Engineer: The surface this nanobody covers on a bacterial DUF2622 domain-containing protein takes in helices, strands and the loops between them.

The target sequence is: MASFTIRVVLHDADWEEYAELHQYMEEKGFSRTITSKSGVTYALPDAEYNFAGDEKLEDVLILAKAAAAKTKRRHSILVTESKGRTWSNLSPQV

The starting nanobody is: QVQLQESGGGLVQPGGSLRLSCAASGFTSSTGNMSWVRQAPGEGREWVSSIYLGTGDTFYAKSVKGRFTIARDNVKNTLYLLMDSLKSDDTAVYYCAKRWLENGGFISSWGQGTQVTVSS

The predicted pose of the binder on its target:
């Protein structure tokens, strides 16, 4: 099982289109959160998503593209297969 | 709790066809996906295909696209994998899985697997 970090940028979009993106991404299994080893869940920065699974890098991109396409906006996507993630100043999610 | 049981595996010649079934029981959310994942001897798990329950969208690994078809019968609560044009590289244990987001984390439930052997 591998972990992925995904950044999605919508072009010519505002907060409504990003709200829709978040829903479409969640439907495909992309979370806006990341959980620490101690079990605390944090909100990722805007436009960033977390995914874990047995999909290959190219297949994760296909899933993210399918979600972004539903916004009907031009989009740019970066998918990274992660060996690890670390952060500072992310908000804990309640 | 979701319970999953695979069946329909067996021995088949290259170029042959099989249909795998996965019977699901227990409470099943309309969110997330159902997936086929395979594991060949001495290898890691390889994702094969998913069907997303909220949208009905289907996705396939590059290695099986055009040869395999994922389908779901909502009445029987059964997931299928129709495998055509089988190759020796398709030899593996095939697992059915249900995956969903819960409390910000991805949770999975797995079947026990069914063996598919493609021998020349």
């Amino acid at each position: 099982m591998a972990s992925f970090t995904i950044r999605v940028v919508l072009h010519d979009a505002d907060w409504e289109e990003y709200a829709e993106l978040h829903q479409y991404m969640e439907e495909k299994g992309f979370s806006r959160t990341i959980t620490s080893k101690s079990g605390v869940t944090y909100a990722l920065p805007d436009a960033e998503y977390n995914f874990a699974g047995d999909e290959k890098l190219e297949d994760v991109l296909i899933l993210a593209k399918a979600a972004a396409a539903k916004t009907k906006r031009r989009h740019s996507i970066l998918v990274t297969e992660s060996k690890g993630r670390t952060w500072s100043n992310l908000s804990p999610q309640v | 709790q979701v319970q999953l049981q695979e069946s329909g595996g067996g021995l088949v010649q290259p170029g042959g066809s099989l249909r795998l079934s996965c019977a699901a029981s227990g409470f099943t959310s309309s969110t997330g996906n159902m997936s086929w994942v395979r594991q060949a001897p001495g290898e890691g798990r390889e994702w094969v295909s998913s069907i997303y329950l909220g949208t009905g969208d289907t996705f396939y690994a590059k290695s099986v696209k055009g040869r395999f078809t994922i389908a779901r019968d909502n009445v029987k609560n059964t997931l299928y994998l129709l495998m055509d044009s089988l190759k020796s590289d398709d030899t593996a244990v095939y697992y059915c899985a249900k995956r969903w987001l819960e409390n910000g984390g991805f949770i999975s439930s797995w079947g026990q697997g069914t063996q598919v052997t493609v021998s020349s």

How do they meet?

Analyst: With each chain numbered sequentially, not by an antibody scheme, the binder's CDR2 lies against the target's helices around K28 and L63. Its framework meets the target loop from D54 to K56, and its CDR3 reaches target E26, T33 and E55. Every structure and binding outcome here comes from computation, not from measurement.

Engineer: Each candidate is compared with the baseline, the best design so far. Does R99K weaken binding?

Analyst: Yes, predicted binding falls sharply. Binder R99, in CDR3, forms a salt bridge with target E55, and with lysine no reliable pose emerges. Lysine keeps the charge, so arginine's reach or its broad guanidinium group may matter.

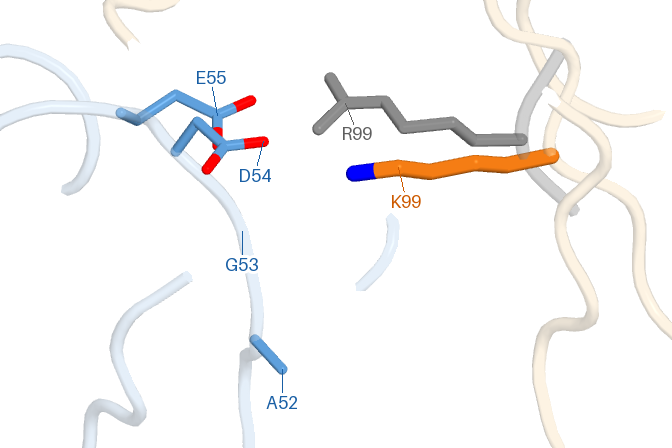
R99K near target D54 and E55, with the old side chain gray, the new one orange and target residues blue. Throughout, dashed lines are the polar contacts of just the one model drawn; only those that persist from model to model count as bonds in the text.

Engineer: Does Y52K+R99H hold the target more tightly?

Analyst: Seemingly not; its predicted grip is far looser. In the baseline, CDR2's Y52 rests against target E27, K28 and L63 and hydrogen-bonds to the K28 backbone. This candidate replaces both that ring and R99 and cannot be placed with confidence, so the blame can't be divided.

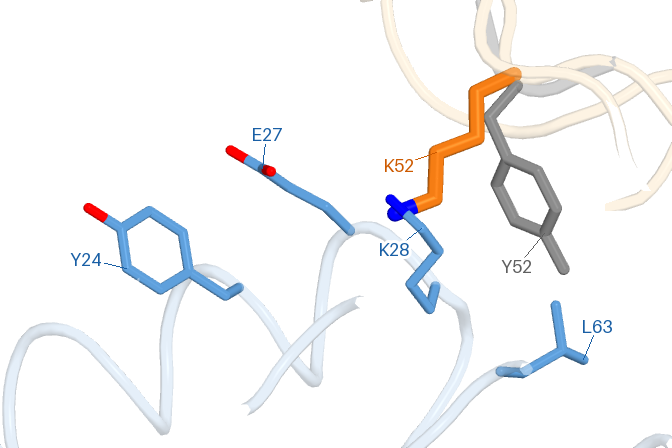
Y52K laid onto the earlier pose, near target E27, K28 and L63.

Engineer: Which way does binding move with Y52F+R99G?

Analyst: Steeply downward, in the prediction. Phenylalanine keeps a ring at binder position 52, while glycine leaves nothing to pair with target E55. That makes R99G the suspect, though there is no trustworthy pose to inspect.

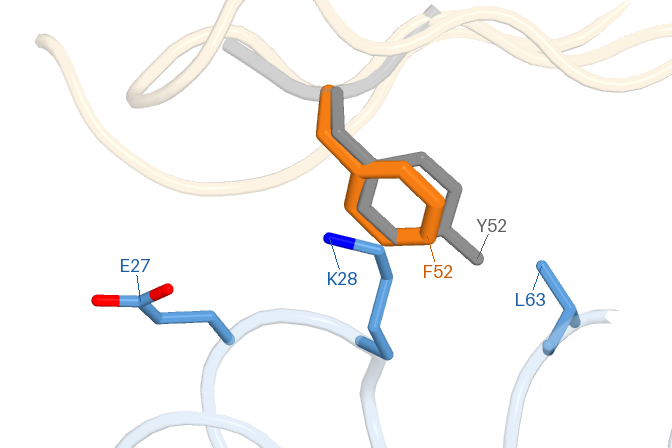
Y52F laid onto the earlier pose, beside target E27, K28 and L63.

Engineer: True or false: with F59W, the nanobody binds less well than the baseline.

Analyst: False; it is predicted to bind better, and F59W joins the baseline. Either ring at this CDR2 position covers target K28, I62, L63 and A66, a largely nonpolar patch that tryptophan may fill more fully. In CDR3, G104 gains a backbone hydrogen bond to target S31, and F106 shifts from target G29 to S31 and N50.

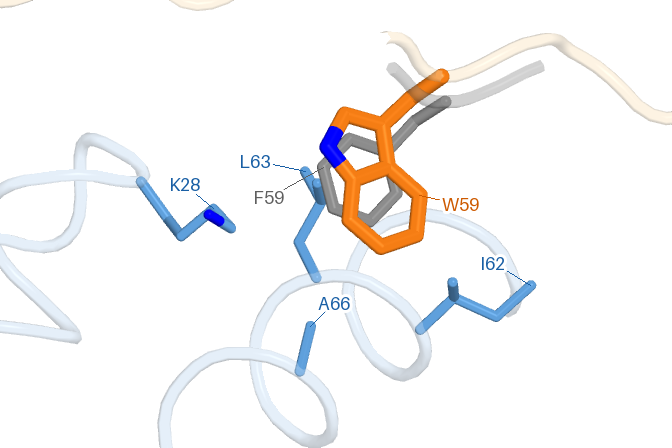
F59W with target K28, I62, L63 and A66.

Engineer: Does T55D+G105R weaken binding?

Analyst: No, it strengthens predicted binding, and both mutations carry forward. In CDR2, T55 only grazes target K28, whereas D55 forms salt bridges with K28 and K70. In CDR3, G105 has no lasting contact, while R105 brushes target T33, T35 and T41. The charge pairing is a plausible cause, but neither mutation is added alone.

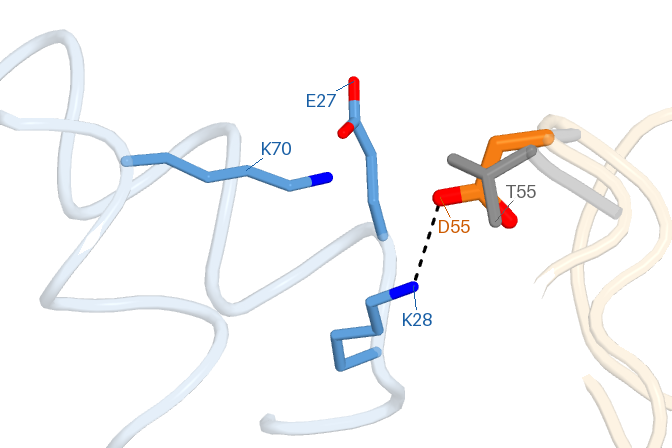
T55D with target E27, K28 and K70.

Engineer: Does D57T+G104A grip more tightly?

Analyst: Apparently not; the modelled hold is much weaker, with no dependable pose. CDR2's D57 pairs with target K28, and threonine lacks its charge. The backbone of binder G104 hydrogen-bonds to target S31 and T33, where a methyl group may intrude. Either change could be responsible.

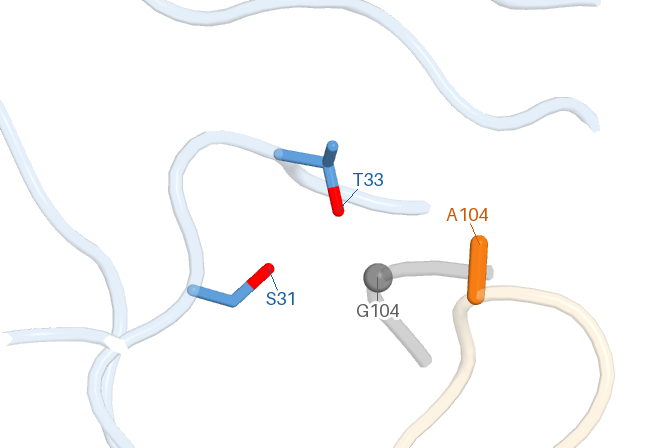
G104A laid onto the earlier pose, near target S31 and T33.

Engineer: In which direction does R105S take binding?

Analyst: Downward, by a large computed margin. Serine keeps only a glancing contact with target T35, and neighboring binder G104 loses its backbone bonds to target S31 and T33. Despite its light contacts, arginine may help hold this stretch of CDR3 in place.

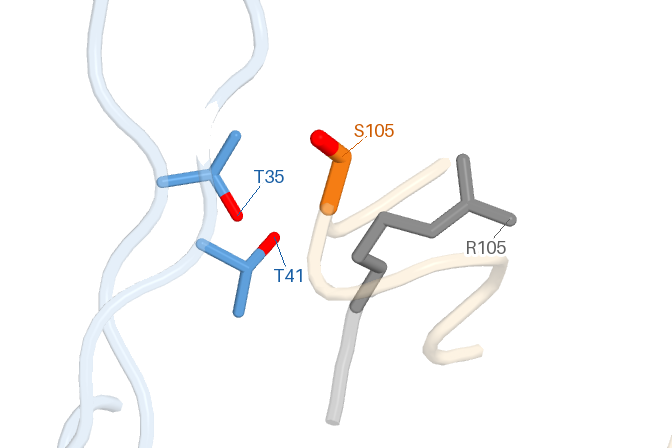
R105S with target T35 and T41.

Engineer: True or false: Y52E binds less well than the baseline.

Analyst: True, it is predicted to bind far less well. Glutamate gains a salt bridge to target K28, and binder W47 a hydrogen bond to target E55, but the ring's packing against K28 and L63 disappears. That packing seems worth more than another charge pair.

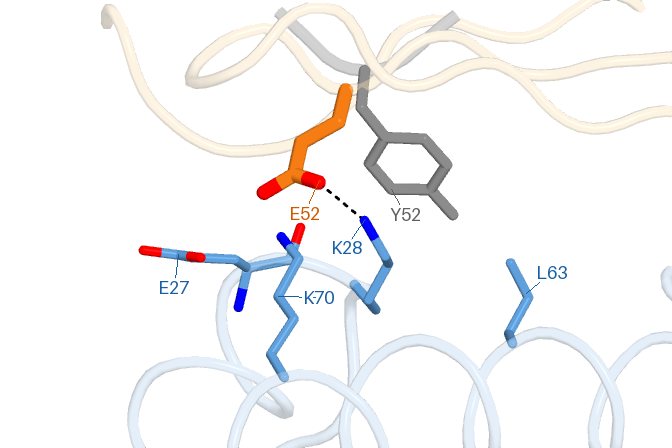
Y52E with target E27, K28, L63 and K70.

Engineer: Does Y52F alone weaken binding?

Analyst: No, predicted binding looks unaffected, and the baseline keeps Y52. Phenylalanine lies against target K28 and L63 just as tyrosine does, so the hydroxyl appears dispensable. Binder R105 also picks up a hydrogen bond to target T41.

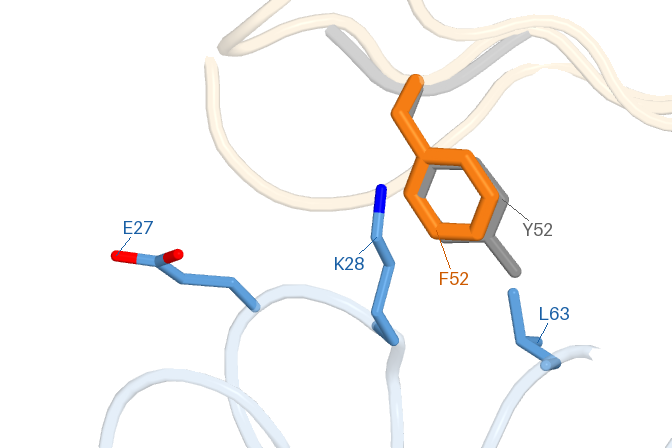
Y52F with target E27, K28 and L63.

Engineer: Does R99Y hold on more tightly?

Analyst: Seemingly not; its computed grip loosens greatly, and no convincing pose appears. Tyrosine offers bulk but no positive charge for target E55, which suggests that size cannot stand in for arginine.

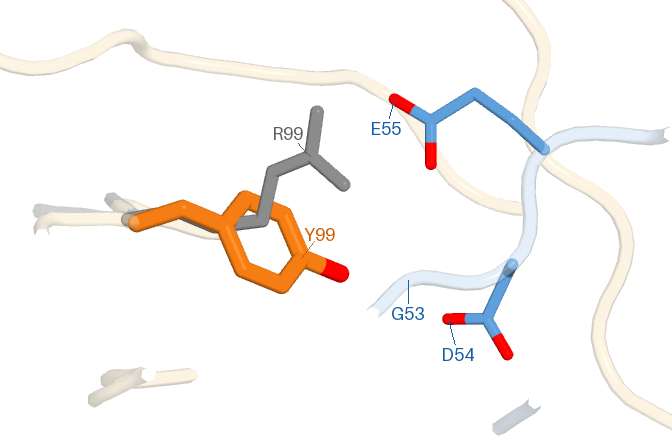
R99Y laid onto the earlier pose, near target G53, D54 and E55.

Engineer: Which way does binding go with G104S?

Analyst: Far downward, as modelled. Serine sits against target T33 and keeps the backbone bond there, but the bond to target S31 is gone. Glycine's small size or backbone freedom probably lets the loop reach both.

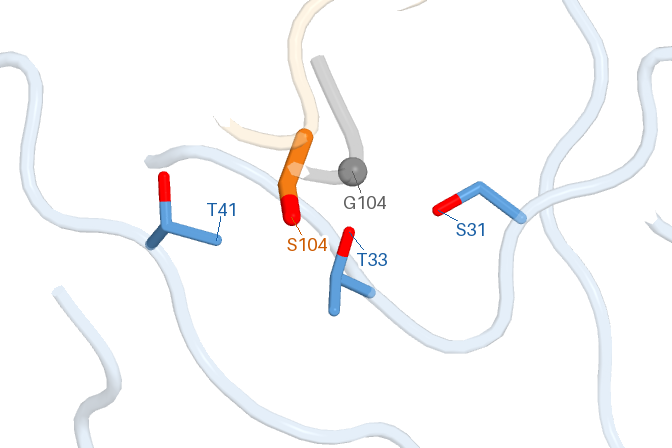
G104S with target S31, T33 and T41.

Engineer: True or false: R99G alone falls short of the baseline.

Analyst: True, its expected binding is much poorer. The side chain that pairs with target E55 is absent, and the pose is uncertain. Since Y52F alone is tolerated, this points to R99G as the problem in their earlier pairing.

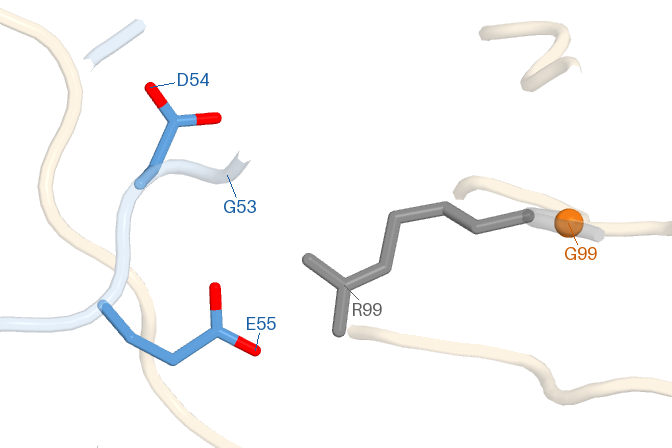
R99G laid onto the earlier pose, near target G53, D54 and E55.

Engineer: Does Y52F+W59F weaken binding?

Analyst: No, predicted binding strengthens, and this becomes the baseline. Binder F52 adds target E27 to its contacts with K28 and L63. Binder F59 covers target I62, L63 and A66 plus K28, which W59 no longer rests against in the outgoing baseline. Binder D57 also settles against target K28, and binder L101 against target E26.

Y52F alone changes little, so restoring F59 appears to help here, even though tryptophan is favored in the starting design. The best ring size probably depends on its neighbors.

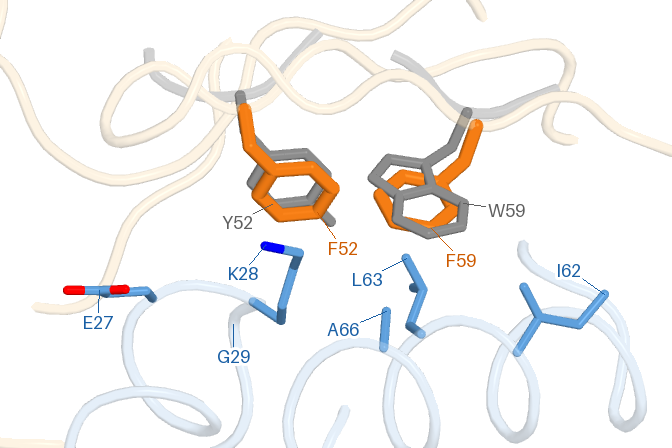
Y52F+W59F with target E27, K28, I62, L63 and A66.

Engineer: Does R99S give a tighter hold?

Analyst: It seems not; the predicted hold is far weaker. Serine makes no persistent contact, so the bridge to target E55 is lost. The effect spreads: binder F52 leaves target E27, binder L101 leaves target E26, and binder G104 loses its bond to target S31.

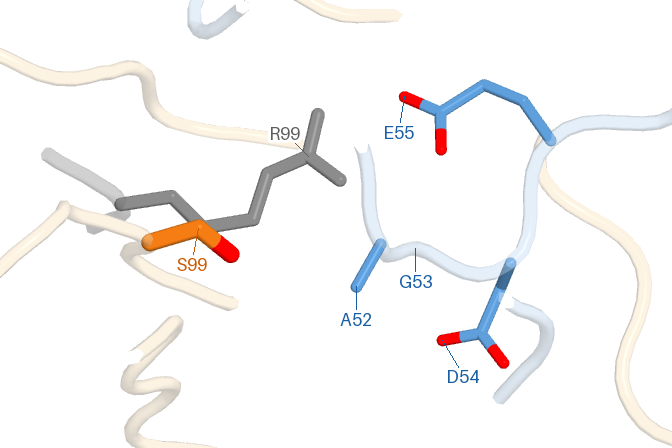
R99S with target A52, G53, D54 and E55.

Engineer: What direction does binding take with R99D+N103D?

Analyst: Sharply downward in the prediction, and the pose changes. Binder D99 now hydrogen-bonds to target S36, S38 and Y42 and leans on Y42, while CDR3's position 103 loses its faint contact with target T41. Repulsion between D99 and target E55 could explain the move, though N103D may contribute.

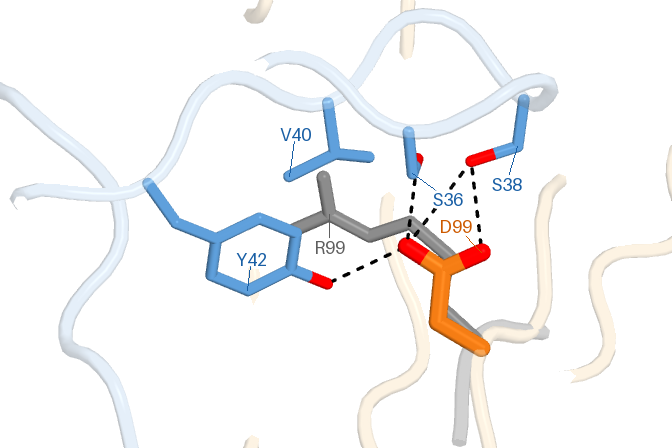
R99D with the old binder laid onto the new pose, near target S36, S38, V40 and Y42.

Engineer: True or false: F59Y binds less well than the baseline.

Analyst: False; it is predicted to bind about as well, and the baseline keeps F59. Tyrosine still covers target I62, L63 and A66, and hydrogen-bonds to K28 instead of packing against it. Binder F52 loses its packing with target E27, and binder D57 with target K28, perhaps offsetting the new bond.

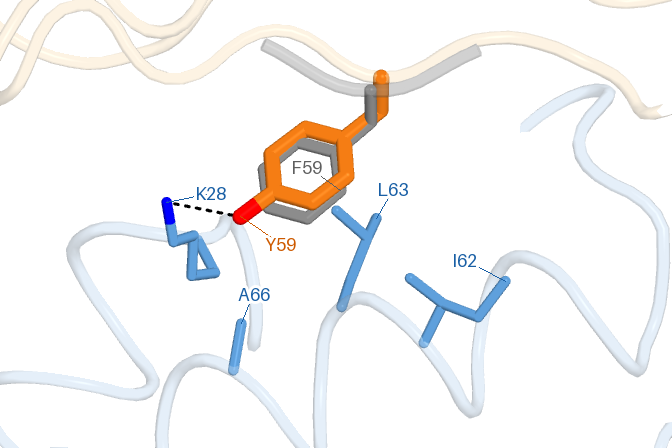
F59Y with target K28, I62, L63 and A66.

Engineer: Which design ranks highest overall?

Analyst: The one carrying Y52F+T55D+G105R relative to the start. Its predicted binding is far better, and its interface is modelled with confidence.

Its sequence is: QVQLQESGGGLVQPGGSLRLSCAASGFTSSTGNMSWVRQAPGEGREWVSSIFLGDGDTFYAKSVKGRFTIARDNVKNTLYLLMDSLKSDDTAVYYCAKRWLENGRFISSWGQGTQVTVSS

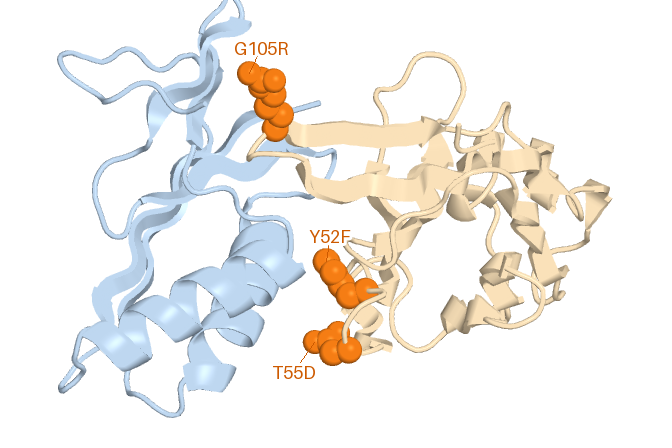
The final complex, with the target pale blue, the binder pale orange and side chains that differ from the start as orange spheres.

Engineer: So what does this target want from a binder?

Analyst: In CDR2, the predictions favor aromatic rings at 52 and 59 against the target's helices, around K28 and L63. Phenylalanine at both does well, with tyrosine comparable in single swaps. Beside them, acidic D55 and D57 pair with target K28, and D55 also with K70, although neither is varied alone.

In CDR3, they favor R99 for target E55, G104 for backbone bonds to target S31 and T33, and R105 beside target T41. Binder L101 and F106 pack around target S31, and framework V37, R45 and W47 around target D54, though no candidate varies these.

They disfavor trading the ring at 52 for a charge, giving 104 a side chain, or shortening R105 to serine. Most consistently, they disfavor replacing R99, even with lysine.